# An antibody Fv against a winged helix-turn-helix protein

The target is a winged helix-turn-helix protein from Amycolatopsis.

Target sequence: MQITITPPLAPEDRLFLEDAAEGGALAHRARIVLLAAEGMAVKDIVTTLGVSKPTVILWRKRYAAEGIAGLADRPKPGRPRRVRPVVP

Starting Fv, with heavy (H:) and light (L:) chains each numbered sequentially: VH: QVQLQQWGAGLLKPSETLSLTCAVYGVSFRKWILYWIRQPPGKGLEWIGEINYKGTTNYNPSLKSRVTISVDTSKNQFSLKLSSVTAADTAVYYCARFTVRRDDGSNLYRMIWGQGTMVTVSS VL: DIQMTQSPSSLSASVGDRVTITCRASQSIGYLQNWYQQKPGKAPKLLIYAAIILLSGVPSRFSGSGSGTDFTLTISSLQPEDFATYYCQQSDGSNTTFGQGTKLEIK

Modelled complex:
Amino acid sequence: MQITITPPLAPEDRLFLEDAAEGGALAHRARIVLLAAEGMAVKDIVTTLGVSKPTVILWRKRYAAEGIAGLADRPKPGRPRRVRPVVP
Amino acid sequence: QVQLQQWGAGLLKPSETLSLTCAVYGVSFRKWILYWIRQPPGKGLEWIGEINYKGTTNYNPSLKSRVTISVDTSKNQFSLKLSSVTAADTAVYYCARFTVRRDDGSNLYRMIWGQGTMVTVSS
Amino acid sequence: DIQMTQSPSSLSASVGDRVTITCRASQSIGYLQNWYQQKPGKAPKLLIYAAIILLSGVPSRFSGSGSGTDFTLTISSLQPEDFATYYCQQSDGSNTTFGQGTKLEIK
């Protein structure tokens, strides 16, 4: 399965991402997600935005897993919870 | 500060077209989604459709053939038209507006609602 | 279409109780689920966006959890002003559907 396919954005998330993409701390993360949602391949996002391939992969994965909340900087690691990921 | 006010005819006969207007007052953000949502008396909420700041519309598939949502940007007003009404379209109709604003990290999401308009379709 | 089914359809509880309301989507919707509160005669109010994000001004006794198909709204210590009907909603890229609602009555 291609990793470049992202589910359609909720209209409200798109609104947030379009606003964030205009500038500020989240701009490149928002632009990555918007381009991925349009079906752009990782390599083309890299060249379009001038960001590294690991960066593109990171933010797409964070958004796919956690939505808008996944685009924030994470707090310093603490003691992790003992939680198994749910496997479908 | 931002407020929505609704108006339109509240009593219709079968086969008529429902026509409601929602006006946005106050300082508003440039990026928004405006929804129409209805609620039959004593029943739950039903999404009718939406229009965003780019003019893109999305409609509930069960209503799509009868619904038109539009905006008059010069008056900051948007409208709902629902054609060929029946008694099943009797409901309170709400407009609602979703916006985002990022400033200094506070209050990223806002949703405000109109007061609602009761529309009765005679049987 | 994605159907959202809430449980229970109604419940009664006392002030101070912990209340949970559940919502099930007919297919996976990830985190794209919201919770609304509606008091009689009033327009709905958005409480929780994207399953877990509490909107500003909503009391901290409200919380949301879940992802995929199963979502929960929790009120940790019920207050008299919390009697209302609660709706879950999904909002994907093309359609929005609400659950049928859960009426919470305070004893």

All structures and binding outcomes here are computed predictions, and none has been measured.

## CDR-H3 and the light-chain contacts

The first design makes H:Val100→Phe in CDR-H3, where valine rests against target Leu15 and Phe16. With this edit, affinity will probably fall sharply. No reliable pose emerges, perhaps because the ring is too large for the space.

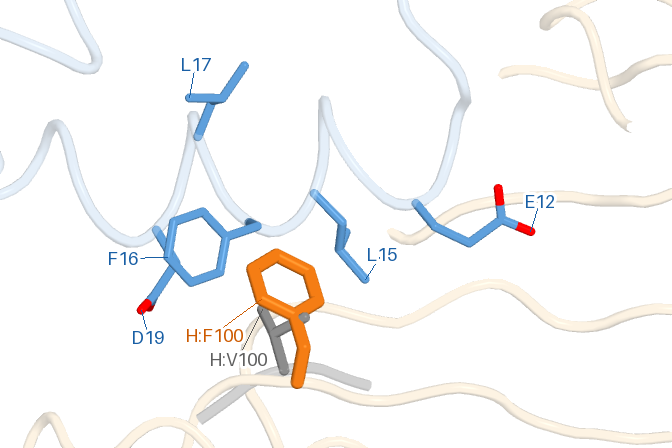
H:Val100→Phe overlaid on the parent pose near target Leu15 and Phe16, with the old side chain gray, the new one orange and target residues blue. Here and below, any dashes link polar atoms that lie close in one sampled model; only those that persist from model to model count as bonds in the text.

Next comes H:Val100→Asp + L:Tyr31→Phe. The CDR-L1 tyrosine hydrogen-bonds to target Asp13 and lies against Glu66 and Gly67. The pair greatly weakens predicted affinity and leaves the pose uncertain. Either a charge against hydrophobic residues or the lost hydroxyl could be responsible.

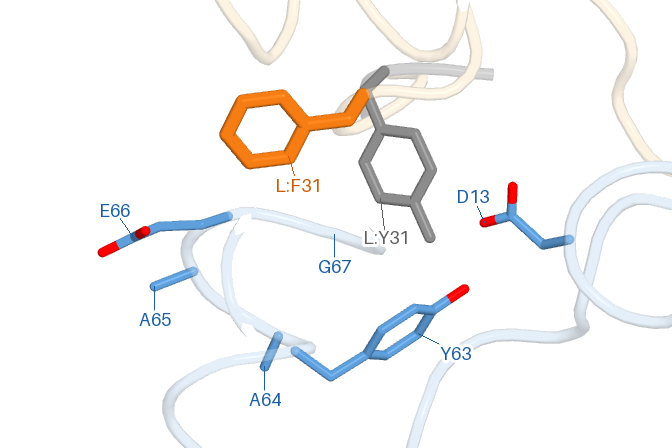
L:Tyr31→Phe near target Asp13, Glu66 and Gly67.

L:Tyr49→Trp changes a framework residue that contacts target Glu12 and hydrogen-bonds to both the backbone and side chain of Asp13. The model suggests lower affinity than the parent's. Tryptophan touches target Glu12, Asp13, Phe16 and Ile68 but makes neither hydrogen bond, and the broader packing apparently cannot compensate.

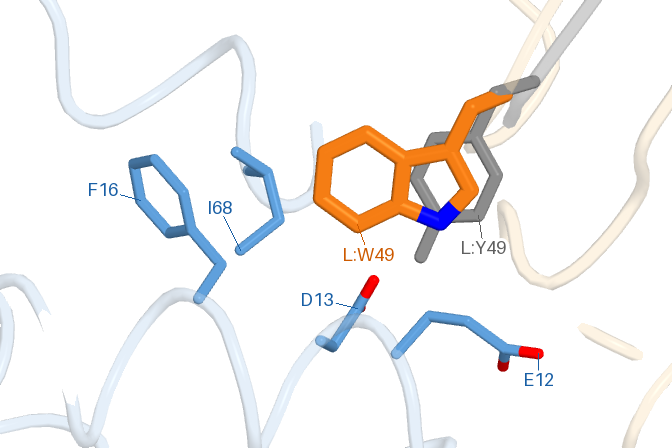
L:Tyr49→Trp among target Glu12, Asp13, Phe16 and Ile68.

H:Phe98→Asp replaces a CDR-H3 ring lying against target Glu12 and Leu15. Affinity will probably drop steeply. The complex has no dependable pose; aspartate would remove hydrophobic cover and set a negative charge beside the target's glutamate.

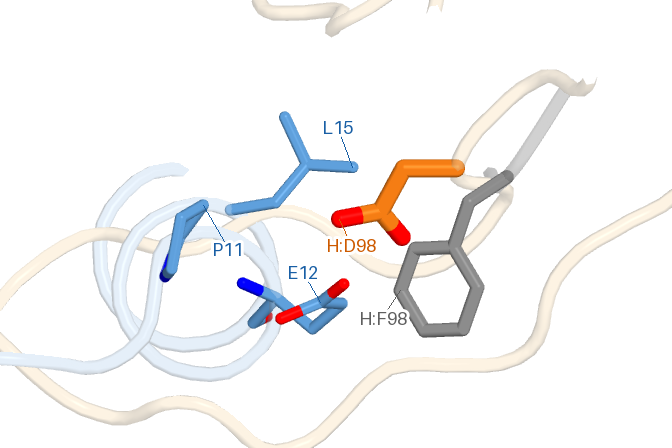
H:Phe98→Asp overlaid on the parent pose by target Glu12 and Leu15.

In CDR-L3, L:Ser91→Gly + L:Gly93→Glu alters a serine hydrogen-bonded to target Glu12 and a glycine that skims target Pro8 through Pro11. Predicted affinity weakens, and the pose is unresolved. Losing the hydroxyl or adding acid near Glu12 may explain it.

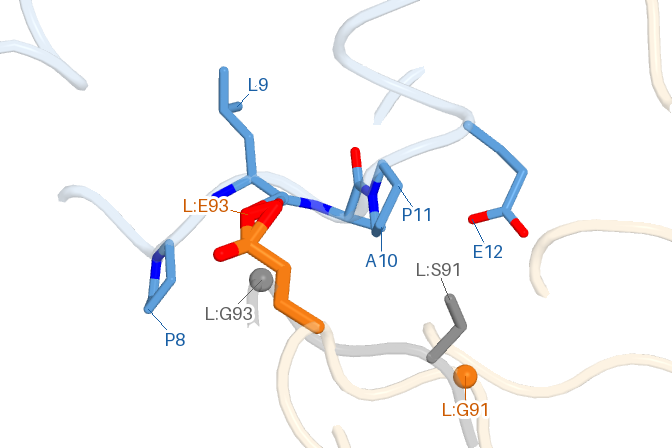
L:Ser91→Gly + L:Gly93→Glu beside target Pro8 through Glu12.

## The far side of CDR-H3 and its surroundings

H:Tyr109→Leu edits a residue set against target Phe16. The model suggests higher affinity, and this design becomes the parent. Leucine only grazes Phe16, while L:Tyr49 and L:Ile53 gain contact with target Ile68. The smaller side chain may let the light chain settle closer.

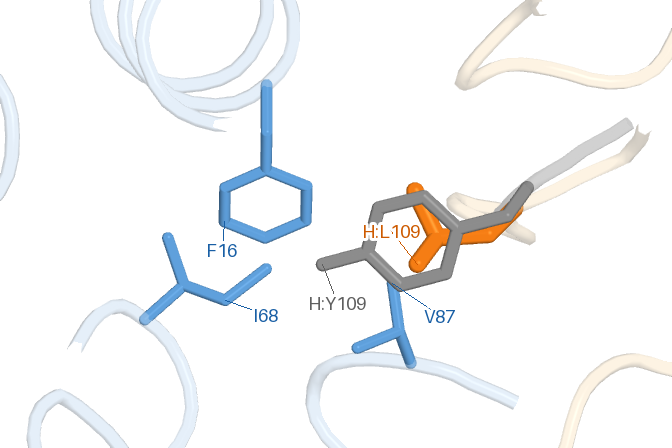
H:Tyr109→Leu near target Phe16 and Ile68.

H:Leu109→Asn + L:Leu54→Gln changes that leucine and a CDR-L2 leucine touching target Pro88. Affinity will probably be much lower, so the parent stands. No trustworthy pose results. Both edits trade hydrophobic groups for amides, and asparagine plausibly makes a poor partner for target Phe16.

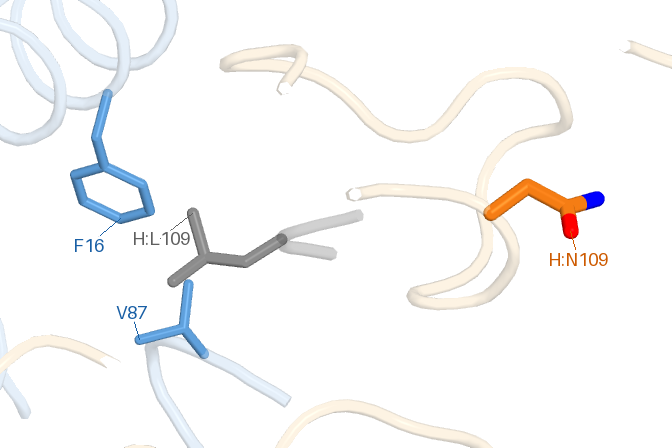
H:Leu109→Asn overlaid on the parent pose near target Phe16.

In H:Thr99→Phe + L:Tyr31→Lys, the threonine only brushes target Leu15, while the tyrosine now hydrogen-bonds to target Tyr63 and contacts Glu66 and Gly67. The edits weaken predicted affinity. Phenylalanine still just brushes Leu15, and lysine keeps only the Glu66 contact. The tyrosine's lost interactions may matter, though the edits are not separated.

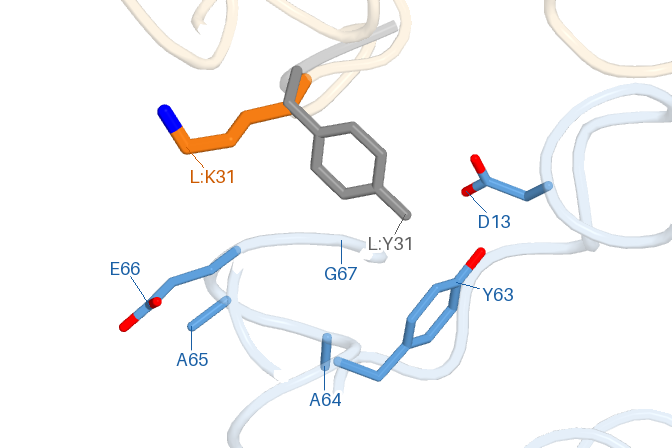
L:Tyr31→Lys near target Tyr63, Glu66 and Gly67.

L:Leu55→Trp + L:Ser91→Leu enlarges a CDR-L2 residue with no stable target contact and the serine, now only marginally touching target Glu12. The model suggests far lower affinity and cannot place the binder reliably. Leucine may crowd Glu12 without offering a hydrogen bond, but the tryptophan could also contribute.

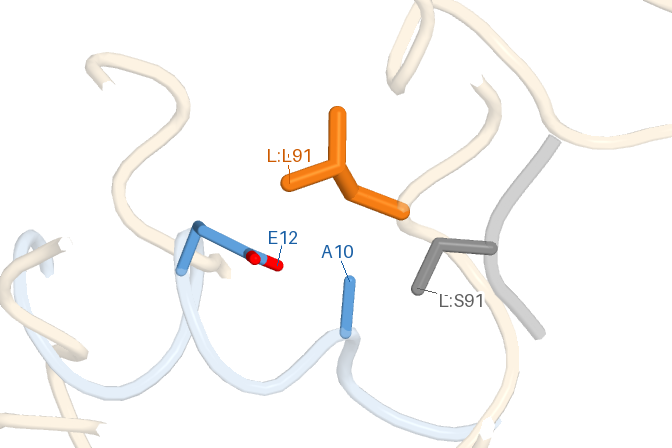
L:Ser91→Leu overlaid on the parent pose by target Ala10 and Glu12.

Next is H:Lys31→His + H:Val100→Lys. The CDR-H1 lysine lies along target Leu15 and Glu18 and forms a salt bridge with Glu22; the valine touches target Leu15, Phe16 and Asp19. Affinity will probably fall a long way. The pose is uncertain, but shorter, mostly neutral histidine would struggle to keep the bridge, and lysine brings charge to a hydrophobic spot.

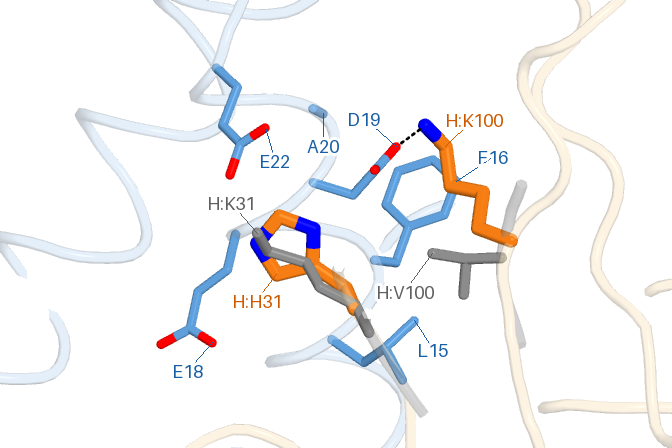
H:Lys31→His + H:Val100→Lys near target Leu15, Phe16, Asp19 and Glu22.

H:Gly105→Asp + H:Ser106→Ile changes CDR-H3 residues with no lasting target contact. The pair improves predicted affinity and is carried forward in the new parent. Aspartate grazes target Gly24 and Pro85, and isoleucine grazes Pro85. Such faint contacts do not explain the gain; an effect on loop shape is possible.

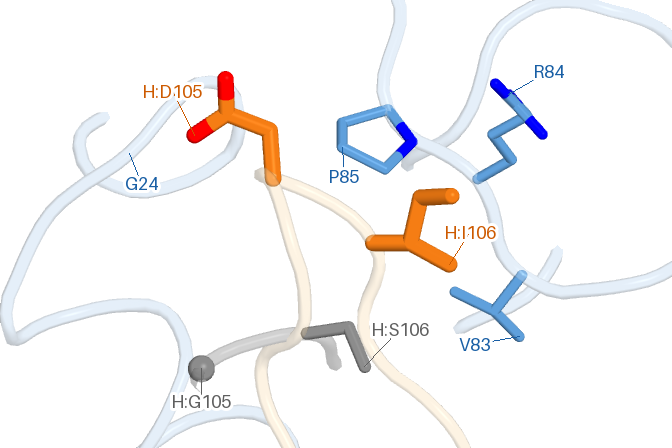
H:Gly105→Asp + H:Ser106→Ile near target Gly24 and Pro85, with the old binder overlaid on the new pose.

## The acidic helix and CDR-L2

H:Phe98→Tyr + L:Leu54→Asp alters the ring against target Glu12 and Leu15, and a leucine that has no stable contact in this parent. The model suggests lower affinity. The binder shifts: tyrosine keeps Glu12 but loses Leu15, and aspartate skims target Arg81 and Arg82. The added hydroxyl may fit poorly, though either edit could cause the movement.

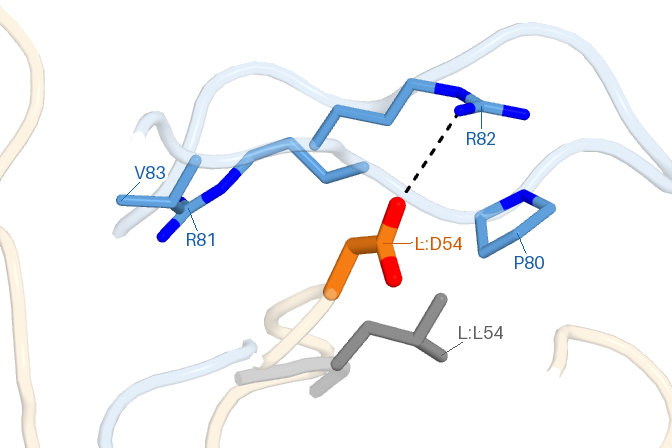
L:Leu54→Asp near target Arg81 and Arg82.

H:Lys31→Arg + H:Phe98→Leu revisits the lysine bridged to target Glu22 and the ring on Glu12 and Leu15. Affinity will probably stay about the same, and the parent is retained. Arginine keeps the bridge and leucine keeps the ring's contacts. H:98 seems to need hydrophobicity more than aromaticity, although opposing effects could be cancelling.

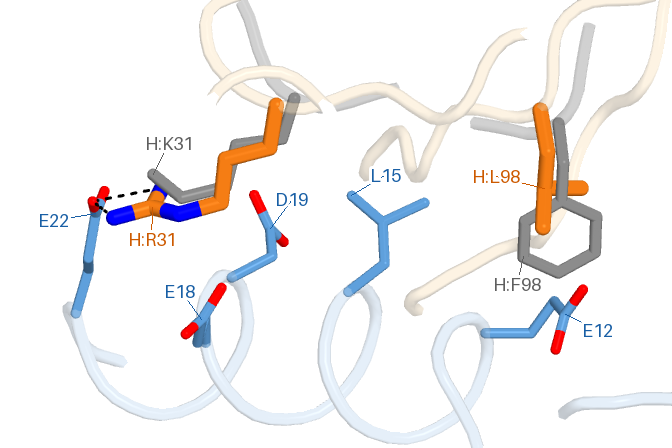
H:Lys31→Arg + H:Phe98→Leu along target Glu12, Leu15, Glu18 and Glu22.

H:Tyr35→Arg + H:Phe98→Arg replaces that same ring and a CDR-H1 tyrosine hydrogen-bonded to target Glu12. Predicted affinity weakens greatly, with no credible pose. Opposite charge alone is apparently insufficient: the long arginines may crowd each other and be costly to bury around Glu12.

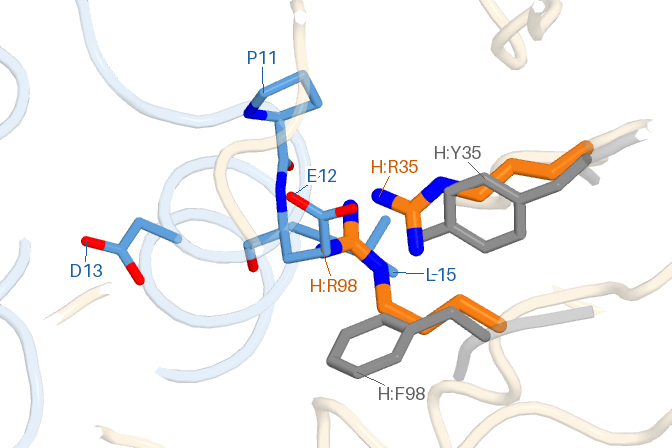
H:Tyr35→Arg + H:Phe98→Arg overlaid on the parent pose around target Glu12 and Leu15.

H:Arg102→Tyr edits a CDR-H3 arginine that bridged to target Asp19 in the starting design but now only skirts Asp19 and Gly23. The model suggests lower affinity. Tyrosine lightly touches those residues and Gly24. The contacts explain little, though lost attraction to the acidic surface may count.

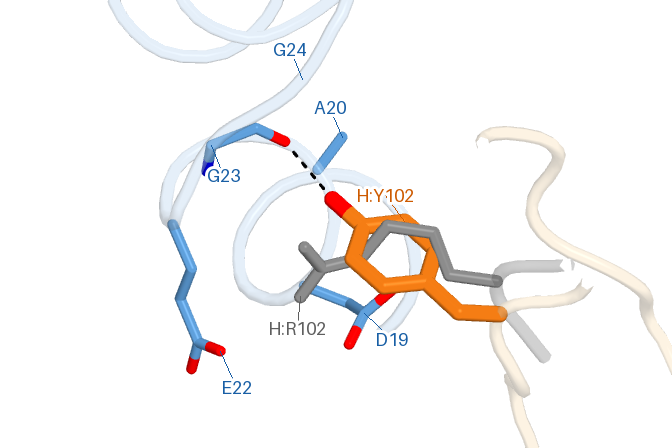
H:Arg102→Tyr near target Asp19, Gly23 and Gly24.

H:Lys31→Arg + L:Ile52→Thr changes the lysine bridged to target Glu22 and a CDR-L2 isoleucine resting on target Ala69. Affinity will probably increase, and this design becomes the parent. Arginine bridges to both Glu18 and Glu22, while threonine just grazes target Ala69 and Arg81. The broad guanidinium group suits neighbouring carboxylates, but the same edit brought no net gain alongside H:Phe98→Leu, so it cannot take sole credit.

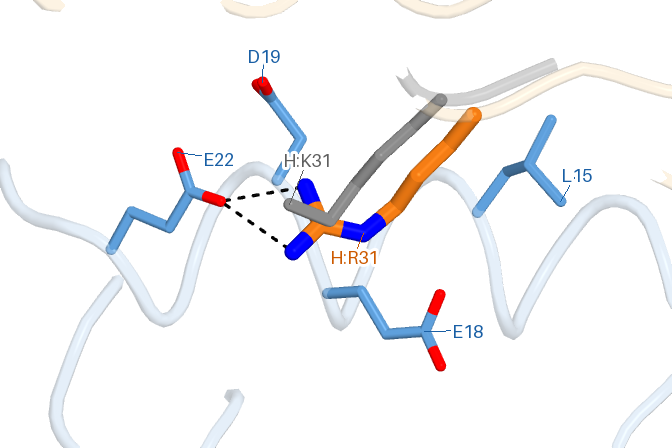
H:Lys31→Arg near target Leu15, Glu18 and Glu22.

In L:Tyr49→Trp + L:Leu54→Lys, the tyrosine hydrogen-bonds to target Asp13 and touches Glu12 and Ile68, while the leucine skims target Pro80. The pair weakens predicted affinity. The pose moves, lysine finds no stable partner, and tryptophan again reaches target Phe16 but forfeits the hydrogen bonds. As with tryptophan alone, that loss is the likely cost.

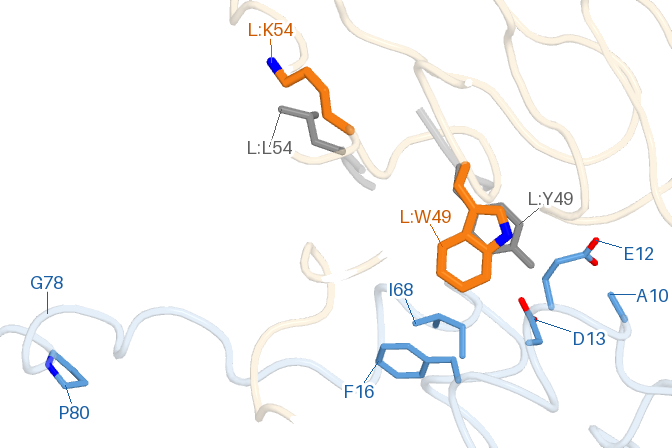
L:Tyr49→Trp + L:Leu54→Lys near target Asp13, Phe16, Ile68 and Pro80.

H:Arg31→Lys + H:Glu50→Leu changes the arginine bridging target Glu18 and Glu22, and a CDR-H2 glutamate close to the like-charged target Glu12. The model suggests lower affinity. Leucine contacts target Pro11, but lysine bridges only to Glu22, the binder shifts, and H:Asn107 loses its hydrogen bond to target Asp19. These losses may outweigh any relief from repulsion.

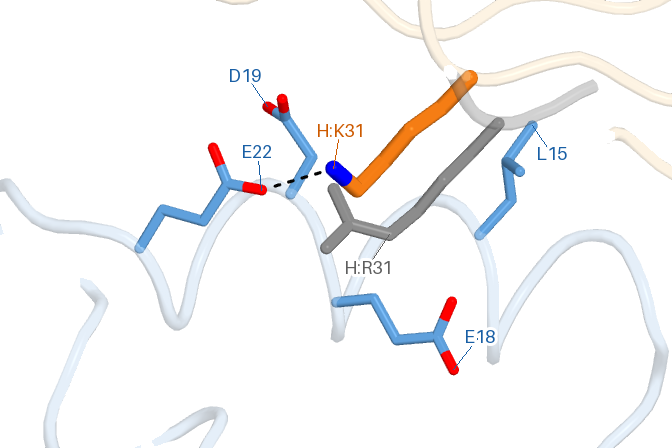
H:Arg31→Lys near target Glu18, Asp19 and Glu22.

## What this target wants from a binder

The best design carries H:Lys31→Arg + H:Gly105→Asp + H:Ser106→Ile + H:Tyr109→Leu + L:Ile52→Thr. Its predicted affinity is far above that of the starting Fv, and its interface is modelled with confidence.

Final sequence: VH: QVQLQQWGAGLLKPSETLSLTCAVYGVSFRRWILYWIRQPPGKGLEWIGEINYKGTTNYNPSLKSRVTISVDTSKNQFSLKLSSVTAADTAVYYCARFTVRRDDDINLLRMIWGQGTMVTVSS VL: DIQMTQSPSSLSASVGDRVTITCRASQSIGYLQNWYQQKPGKAPKLLIYAATILLSGVPSRFSGSGSGTDFTLTISSLQPEDFATYYCQQSDGSNTTFGQGTKLEIK

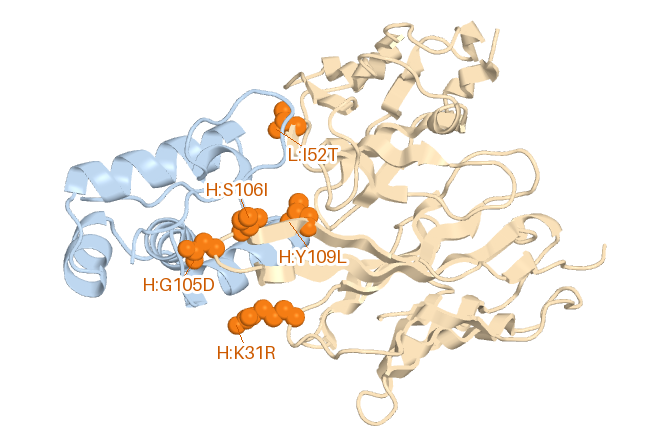
The final complex, with the target pale blue, the binder pale orange and side chains that differ from the start as orange spheres.

The predictions favor hydrophobic cover for target Leu15 and Phe16: compact valine at H:100, phenylalanine or possibly leucine at H:98, and leucine over tyrosine at H:109. H:Ile33 adds packing nearby, and L:Ile53 covers target Ile68 and Ala69.

Around this patch, they favor tyrosines at H:35, L:49 and H:53, which hydrogen-bond to target Glu12, Asp13 and Glu18, respectively. L:Tyr31 and the small, polar L:Ser91 also look worth keeping, though both were changed only in combination. Positive charge fits toward the end of the acidic helix, with H:Arg30 and H:Arg31 at target Glu22, H:Arg31 also at Glu18, and H:Arg102 by Gly23.

The predictions argue against charge at H:98 or H:100, a large ring at H:100, and trading the hydrogen bonds of L:Tyr49 for more packing surface.